The target was a bacterial polymerase beta nucleotidyltransferase domain-containing protein.

Target sequence: MKYGLKDKYLKEIIKVLNGYKEIDEAVLFGSRALGNYKNTSDIDIALKGKSVTNFLTASLKSKIEDESIIPYFFDFIAYDKLNHRDLMEHIDKYGIRIYKRDDN

Starting nanobody, numbered sequentially rather than by an antibody scheme: QLQLQESGPGLVKPSETLSLTCTVSGGGSVTSIHFWGWIRQPPGKGLEWIGHILFGVITSYNPSLENRVTISVDTSKNQFSLKLSSVTAADTAVYYCARSDPYSDPPGDVDVRGQGTLVTVSS

A model of the two together, with the target as the first chain:
Amino acid sequence: MKYGLKDKYLKEIIKVLNGYKEIDEAVLFGSRALGNYKNTSDIDIALKGKSVTNFLTASLKSKIEDESIIPYFFDFIAYDKLNHRDLMEHIDKYGIRIYKRDDN
Amino acid sequence: QLQLQESGPGLVKPSETLSLTCTVSGGGSVTSIHFWGWIRQPPGKGLEWIGHILFGVITSYNPSLENRVTISVDTSKNQFSLKLSSVTAADTAVYYCARSDPYSDPPGDVDVRGQGTLVTVSS
């Protein structure tokens, strides 16, 4: 179990992410990356990729929450569209990369 | 509908700490991926951003105030708060709590704002 998540959920998340060619990397951030999460905490993921749009983040949220057995809510953000230095620095410093396309 | 409501004393003595609380109701959560913050408007002047907090831990403050300001959350009450220490008459203003989306630069575009509360710093 990592970040309060069973390994099977983390593997399922990665499987879903890999189905989207627009996503180059995914970075876990927020309370789960900082280690101060609660059992009911959302899963916060920053998606890196020049083609990642707000529509894609919403579509991905719907897909993973509706089509998987993962019992958590997700917040996805488009990292390359962020214009908030402190949030970007948090993601860069404390974020945990959970997916990179072509990482086998 | 998401609503924000300020509460706290309307009169604060100089050198003391101004303390305000914002209650979030109507379907919002202070732990959501938004910035929860404070802005103020001194009499006859424009709006001034004070600061905000995300996830209860990521703070960003106006550099002119950062030595005196603390913003925190209480997840059990769905509230966030402002403490501004060592106040003077220059801190007299209408104070608003606000929510902003995470894609904006500070002070960012406010998408939900409270009604505001006047705080007067006076002897």

Every structure and every verdict on binding here was predicted, not measured.

## Trial 1: Position 57

We begin in the binder's CDR2 loop, with p.Val57Gln. The starting design could not be placed reliably on the target, so the valine's partners were unknown. The replacement was predicted to be neutral and was not kept. Gln57 only grazed target Leu34 and Asn36, perhaps too lightly to matter.

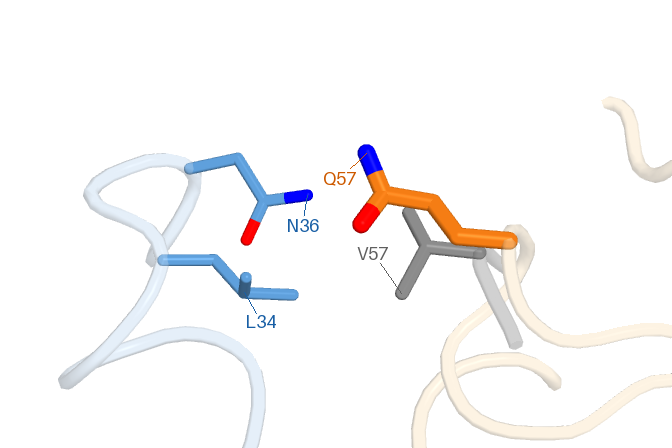
Here is p.Val57Gln near target Leu34 and Asn36, with the old side chain gray, the new one orange and target residues blue. In every panel, a dashed line is a polar contact in that particular model; the description keeps to bonds found in a majority of the models.

## Trial 2: Two CDR3 prolines

Next came p.Pro102Met/p.Pro106Arg, again at residues with no assignable contacts. This variant scored below the start. Its position on the target was also uncertain, so contacts offered no explanation, although removing prolines may have loosened the loop.

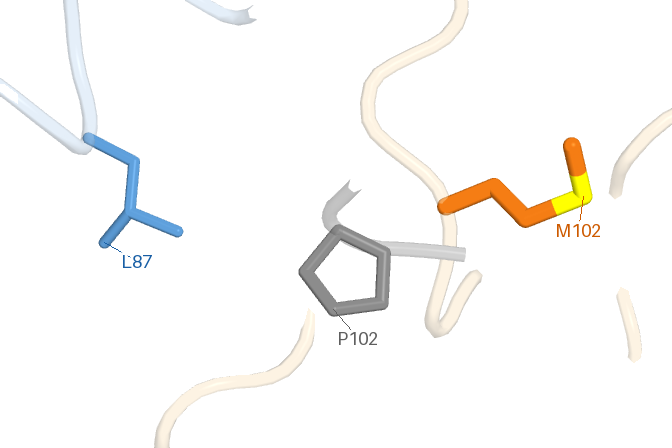
This view shows p.Pro102Met with target Leu87.

## Trial 3: Position 52

Back in CDR2, p.His52Asn exchanged a ring with unknown partners for a small amide. The predicted effect was negligible, and the start remained the best design so far. Asn52 made no lasting contact with the target, which fit the lack of any gain.

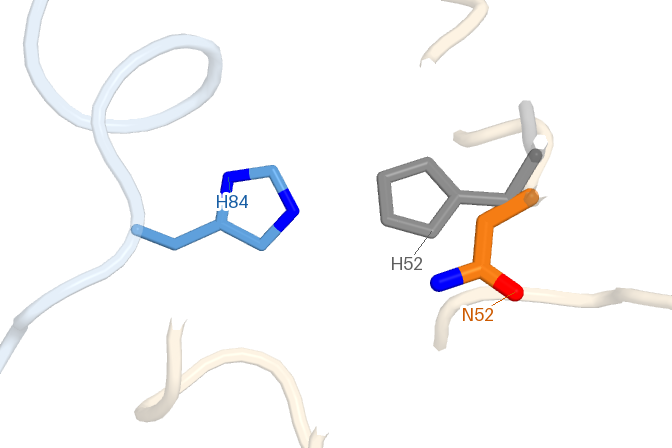
Here p.His52Asn appears with target His84.

## Trial 4: Positions 35 and 106

With p.Phe35Leu/p.Pro106Asp, CDR1 and CDR3 changed together, still without a dependable picture of what either residue touched. The pair was predicted to be harmful. No clear binding arrangement emerged, and neither replacement could be singled out.

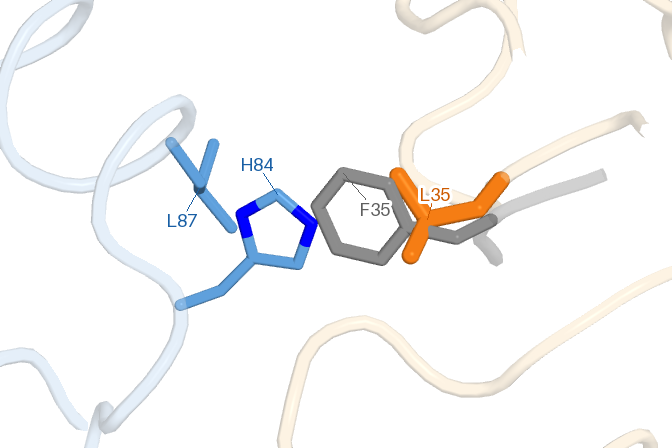
Target His84 and Leu87 are drawn with p.Phe35Leu.

## Trial 5: Positions 105 and 108

Now consider p.Asp105Phe/p.Gly108Phe, which put aromatic rings at two CDR3 positions whose contacts were likewise unknown. It was a better predicted binder and became the best design so far.

The nanobody now had a credible placement, yet neither phenylalanine touched the target consistently. Direct contacts therefore did not explain the gain. Losing a charge or a flexible glycine might have favored a useful loop shape.

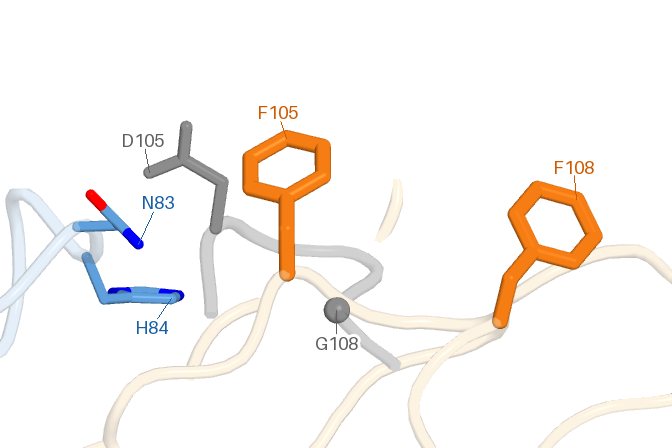
This close-up shows p.Asp105Phe/p.Gly108Phe with target Asn83 and His84.

## Trial 6: Positions 60 and 103

On that new background came p.Ser60Thr/p.Tyr103Asp. In CDR2, Ser60 had hydrogen-bonded to target Asp86. In CDR3, Tyr103 had rested against target Asn54, Ile77, Ala78, Lys81 and Leu82. It had also hydrogen-bonded to the backbone of Ala78 and, through its own backbone, to target Asn83.

The predicted effect was strongly negative. The binder no longer settled into a reliable position. A short, charged aspartate was probably a poor substitute for the broad tyrosine ring, but the threonine could have contributed too.

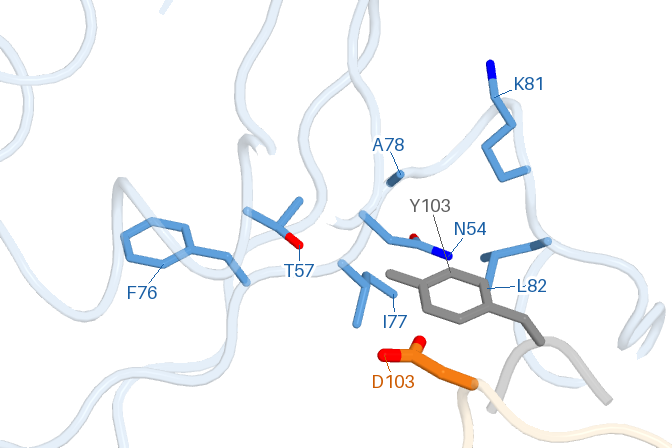
Here is p.Tyr103Asp with target Asn54, Thr57, Phe76, Ile77, Ala78, Lys81 and Leu82.

## Trial 7: Position 102

The replacement p.Pro102Arg changed a CDR3 proline that had just brushed target Ile77 and Leu82. It scored about level with the best design so far and was not retained.

Arg102 formed a salt bridge with target Asp75 and leaned on Ile77. Meanwhile, binder His52 lost its hydrogen bond and packing with target His84, and binder Tyr103 lost its packing with target Ala78. The gains and losses plausibly canceled, which is why we look beyond the replaced residue.

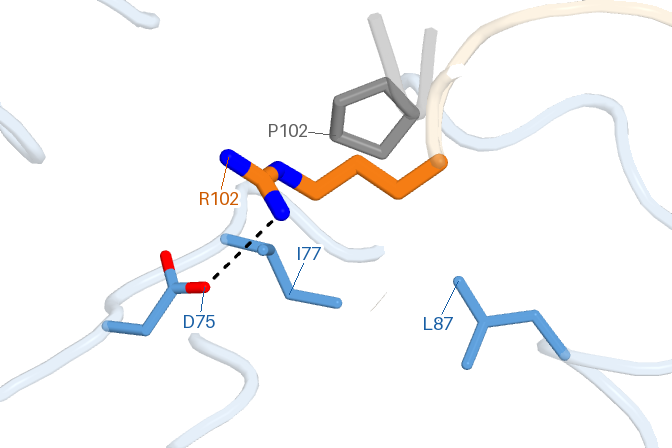
Target Asp75, Ile77 and Leu87 accompany p.Pro102Arg in this view.

## Trial 8: Position 35

What about p.Phe35Asn? This CDR1 phenylalanine had lain against His84, in a target loop. The variant was a far poorer predicted binder, with no trustworthy placement. A small polar amide probably could not supply the broad surface that the phenyl ring had offered the histidine.

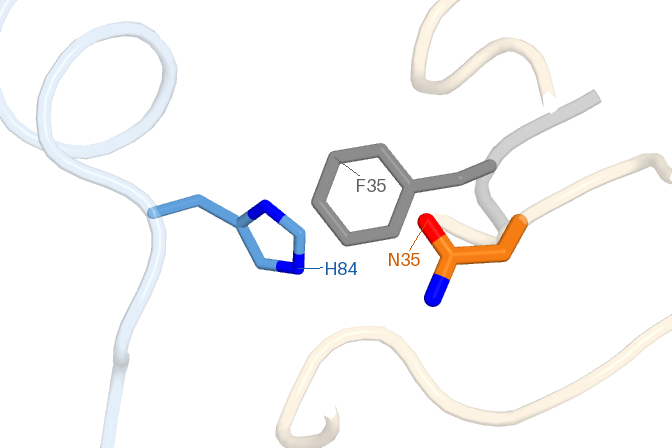
This is p.Phe35Asn, shown with target His84.

## Trial 9: Positions 105 and 111

In p.Phe105Val/p.Asp111Gly, both original CDR3 residues lacked a persistent target partner. Together the replacements were predicted to be harmless, though they were not carried forward. Val105 met target Asn83, Gly111 stayed unengaged, and binder Ile33 lost its contact with target Ile77. That looked like an even trade, and it suggested that position 105 did not strictly need a ring.

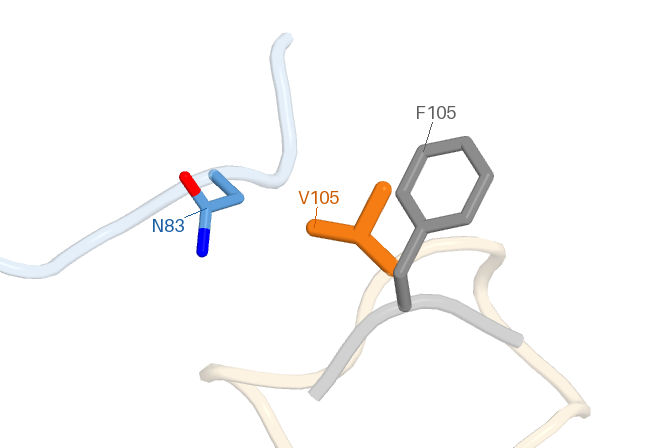
Here p.Phe105Val is drawn with target Asn83.

## Trial 10: Position 103

With p.Tyr103Gln, the only change was to the tyrosine that had covered target Asn54, Ile77, Ala78, Lys81 and Leu82. The replacement was predicted to be deleterious, and the binding arrangement became uncertain. This time the loss could be assigned to position 103. Glutamine can form hydrogen bonds, but it presumably lacked the reach and flat surface that this patch favored.

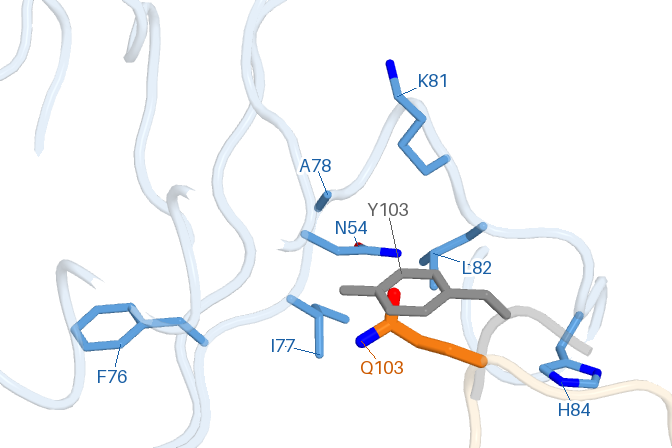
This view shows p.Tyr103Gln with target Asn54, Phe76, Ile77, Ala78, Lys81, Leu82 and His84.

## Trial 11: Positions 55 and 57

We return to CDR2 for p.Phe55Leu/p.Val57Gln. Phe55 had sat against target Phe29, Gly30 and His90, and Val57 against target Leu34. The pair scored above the best design so far, and both replacements were carried forward.

Leu55 preserved the hydrophobic contact with target Phe29, while Gln57 hydrogen-bonded to target Asn36, a natural partner for another amide. That bond may have helped, or leucine may have fitted more easily. The glutamine alone had been neutral in trial 1, but on a different background, so the credit remained unassigned.

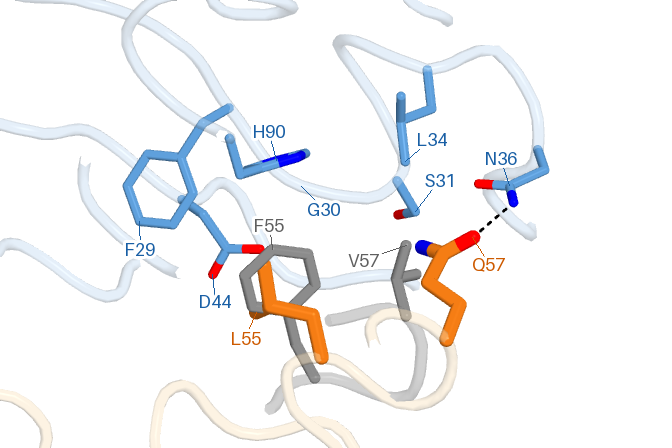
Here is p.Phe55Leu/p.Val57Gln with target Phe29, Gly30, Ser31, Leu34, Asn36, Asp44 and His90.

## Trial 12: Position 106

Then p.Pro106Leu replaced a CDR3 proline that had nestled against target His84. Predicted binding was essentially unchanged, and the proline stayed. Leu106 found no regular partner, so this particular contact seemed dispensable, perhaps because binder Phe35 also served that histidine.

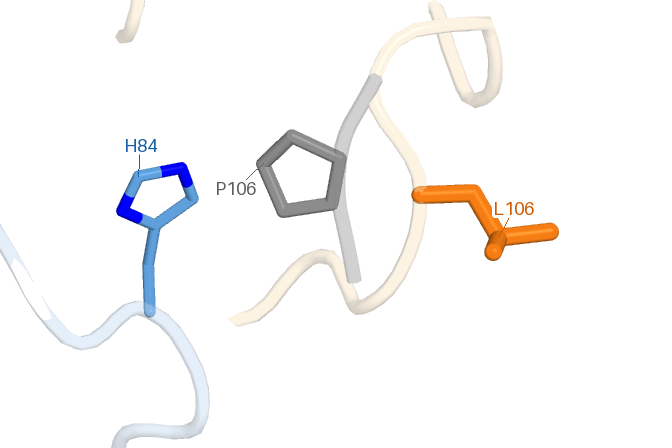
Target His84 is shown with p.Pro106Leu.

## Trial 13: Positions 35 and 55

The pair p.Phe35Glu/p.Leu55Ile altered residues that had touched target His84 and Phe29, respectively. It scored far below the best design so far and could not be positioned with confidence. Losing the ring at position 35 was a likely cause, given trial 8, although isoleucine's different branching was never tested alone.

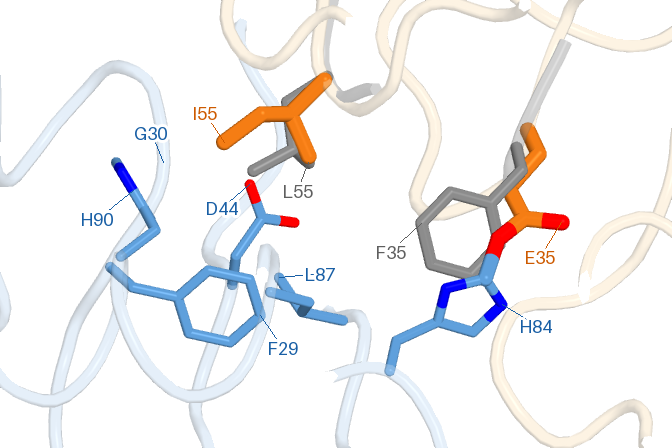
This close-up shows p.Phe35Glu/p.Leu55Ile with target Phe29, Gly30, Asp44, His84, Leu87 and His90.

## Trial 14: Position 33

In CDR1, p.Ile33Gly removed a side chain that had contacted target Phe29 and the strand residues Asp44, Asp75 and Ile77. This was predicted to be very harmful, and no convincing complex remained. Glycine probably left a gap where isoleucine had fitted against the target, and it may also have made the loop more mobile.

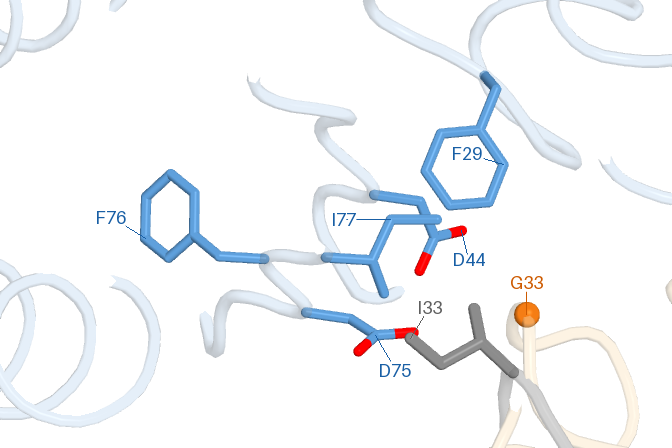
Here p.Ile33Gly appears with target Phe29, Asp44, Asp75, Phe76 and Ile77.

## Trial 15: Positions 55 and 57 again

Now take p.Leu55Phe/p.Gln57Gly. Leu55 had rested on target Phe29, and Gln57 had hydrogen-bonded to target Asn36. The result was a poorer predicted binder.

The restored Phe55 reached target Phe29 and Leu87, but Gly57 held on to nothing. The missing hydrogen bond, glycine's flexibility or the bulkier ring could each have been responsible. As in trial 11, leucine with glutamine was the preferred combination.

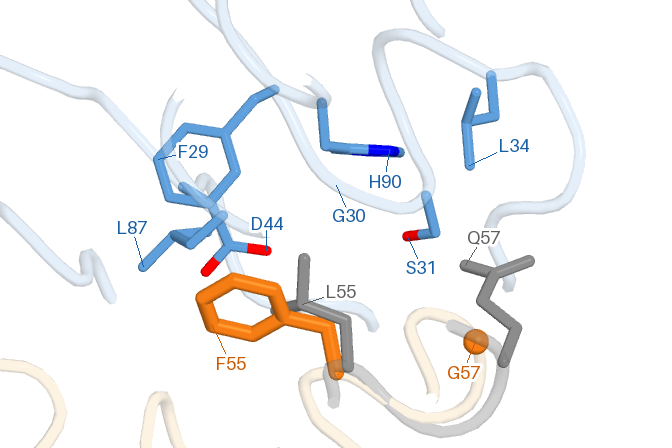
Target Phe29, Gly30, Ser31, Leu34, Asp44, Leu87 and His90 are drawn with p.Leu55Phe/p.Gln57Gly.

## Trial 16: Position 31

The replacement p.Thr31Leu changed a CDR1 threonine that had no sustained contact with the target. It was predicted to be strongly beneficial, and this variant became the best design so far.

Leu31 did not engage the target either, but contacts shifted in CDR2. Binder Leu54 now lay against target Asp86 and binder Leu55 against target His90, while binder Ser60 lost its hydrogen bond to Asp86. The effect was presumably indirect, perhaps an adjustment of the loops that seated CDR2 better on that target helix.

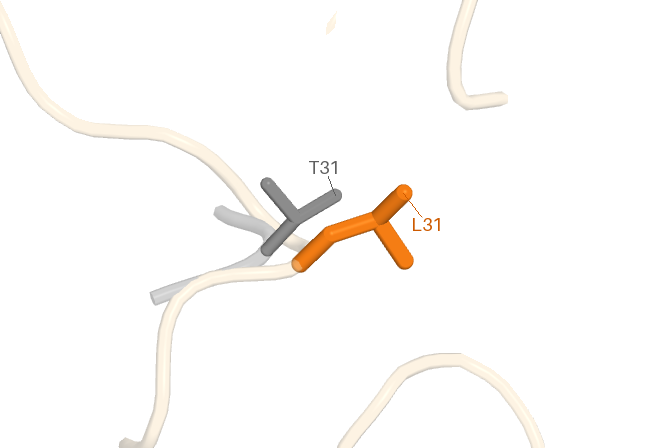
This is p.Thr31Leu, with no target residue near enough to be drawn.

## Trial 17: Positions 60 and 102

With Leu31 in place came p.Ser60Gly/p.Pro102Asn. Ser60 had by then only skimmed target Asp86, and Pro102 had made glancing contact with target Leu82 and Leu87. The predicted effect was large and negative, and the binder's placement became unreliable.

Such light contacts hardly explained the loss. Adding a glycine and removing a proline both free the backbone, but arginine had been tolerated at position 102, so proline loss alone was an unconvincing explanation.

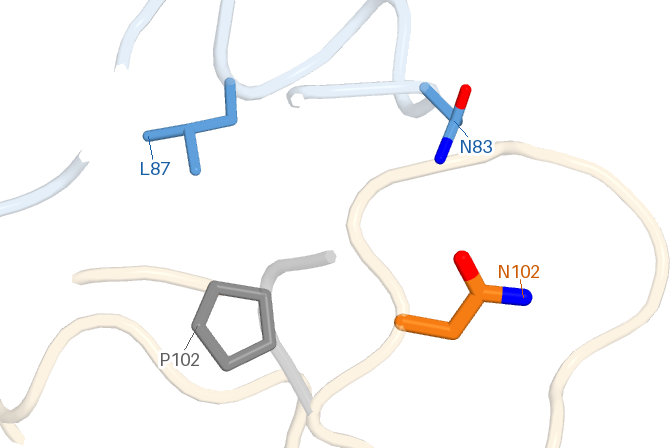
Here is p.Pro102Asn with target Asn83 and Leu87, the variant being overlaid on the earlier design's pose.

## Trial 18: Position 58

In CDR2, p.Ile58Asn put an amide in place of an isoleucine that had pressed against His90, on a target helix. The variant scored far below the best design so far. Asn58 did form a hydrogen bond to that histidine. Apparently the bond did not repay the lost nonpolar packing and the cost of drawing an amide out of water.

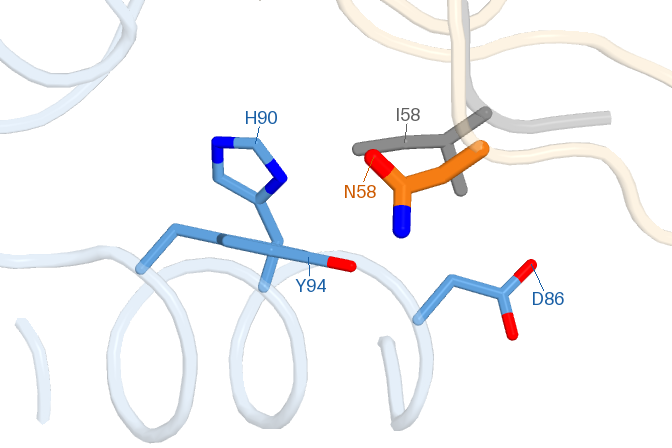
This view shows p.Ile58Asn with target Asp86, His90 and Tyr94.

## What the predictions favored

The best design overall was the variant from trial 16, which carried p.Thr31Leu/p.Phe55Leu/p.Val57Gln/p.Asp105Phe/p.Gly108Phe. It was a far better predicted binder than the start, although confidence in its modelled interface was only moderate.

Its sequence: QLQLQESGPGLVKPSETLSLTCTVSGGGSVLSIHFWGWIRQPPGKGLEWIGHILLGQITSYNPSLENRVTISVDTSKNQFSLKLSSVTAADTAVYYCARSDPYSFPPFDVDVRGQGTLVTVSS

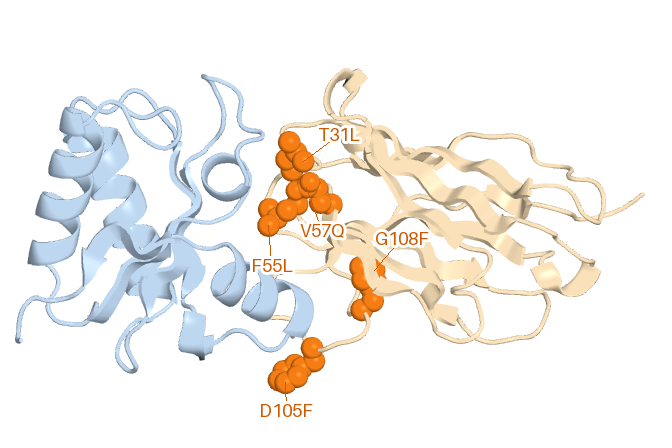
The whole final complex is shown with the target pale blue, the binder pale orange and side chains that differ from the start as orange spheres.

So what did this target want? Above all, the predictions favored substantial hydrophobic or aromatic side chains from all three binder loops. Ile33 met target Phe29, Asp75 and Ile77, Phe35 met target His84, and Ile58 met target His90. Tyr103 covered target Ile77, Ala78, Lys81 and Leu82, with hydrogen bonds to Ala78 and Asn83.

Around that core, binder His52 hydrogen-bonded to target Asp86, and the binder's leucines at 54 and 55 spanned target Asp86, Leu87, Phe29 and His90. Binder Phe105, Pro106 and Pro107 lined the target loop at Asn83 and His84, with some freedom at positions 105 and 106. The predictions also preferred binder Leu55 paired with Gln57, Phe105 paired with Phe108, and leucine at 31 despite its lack of direct contact.

They argued against shrinking the core side chains or making them polar, and against combining glycine at binder position 60 with asparagine at 102. Nor did they reward a new salt bridge or hydrogen bond when it came at the expense of the core's packing.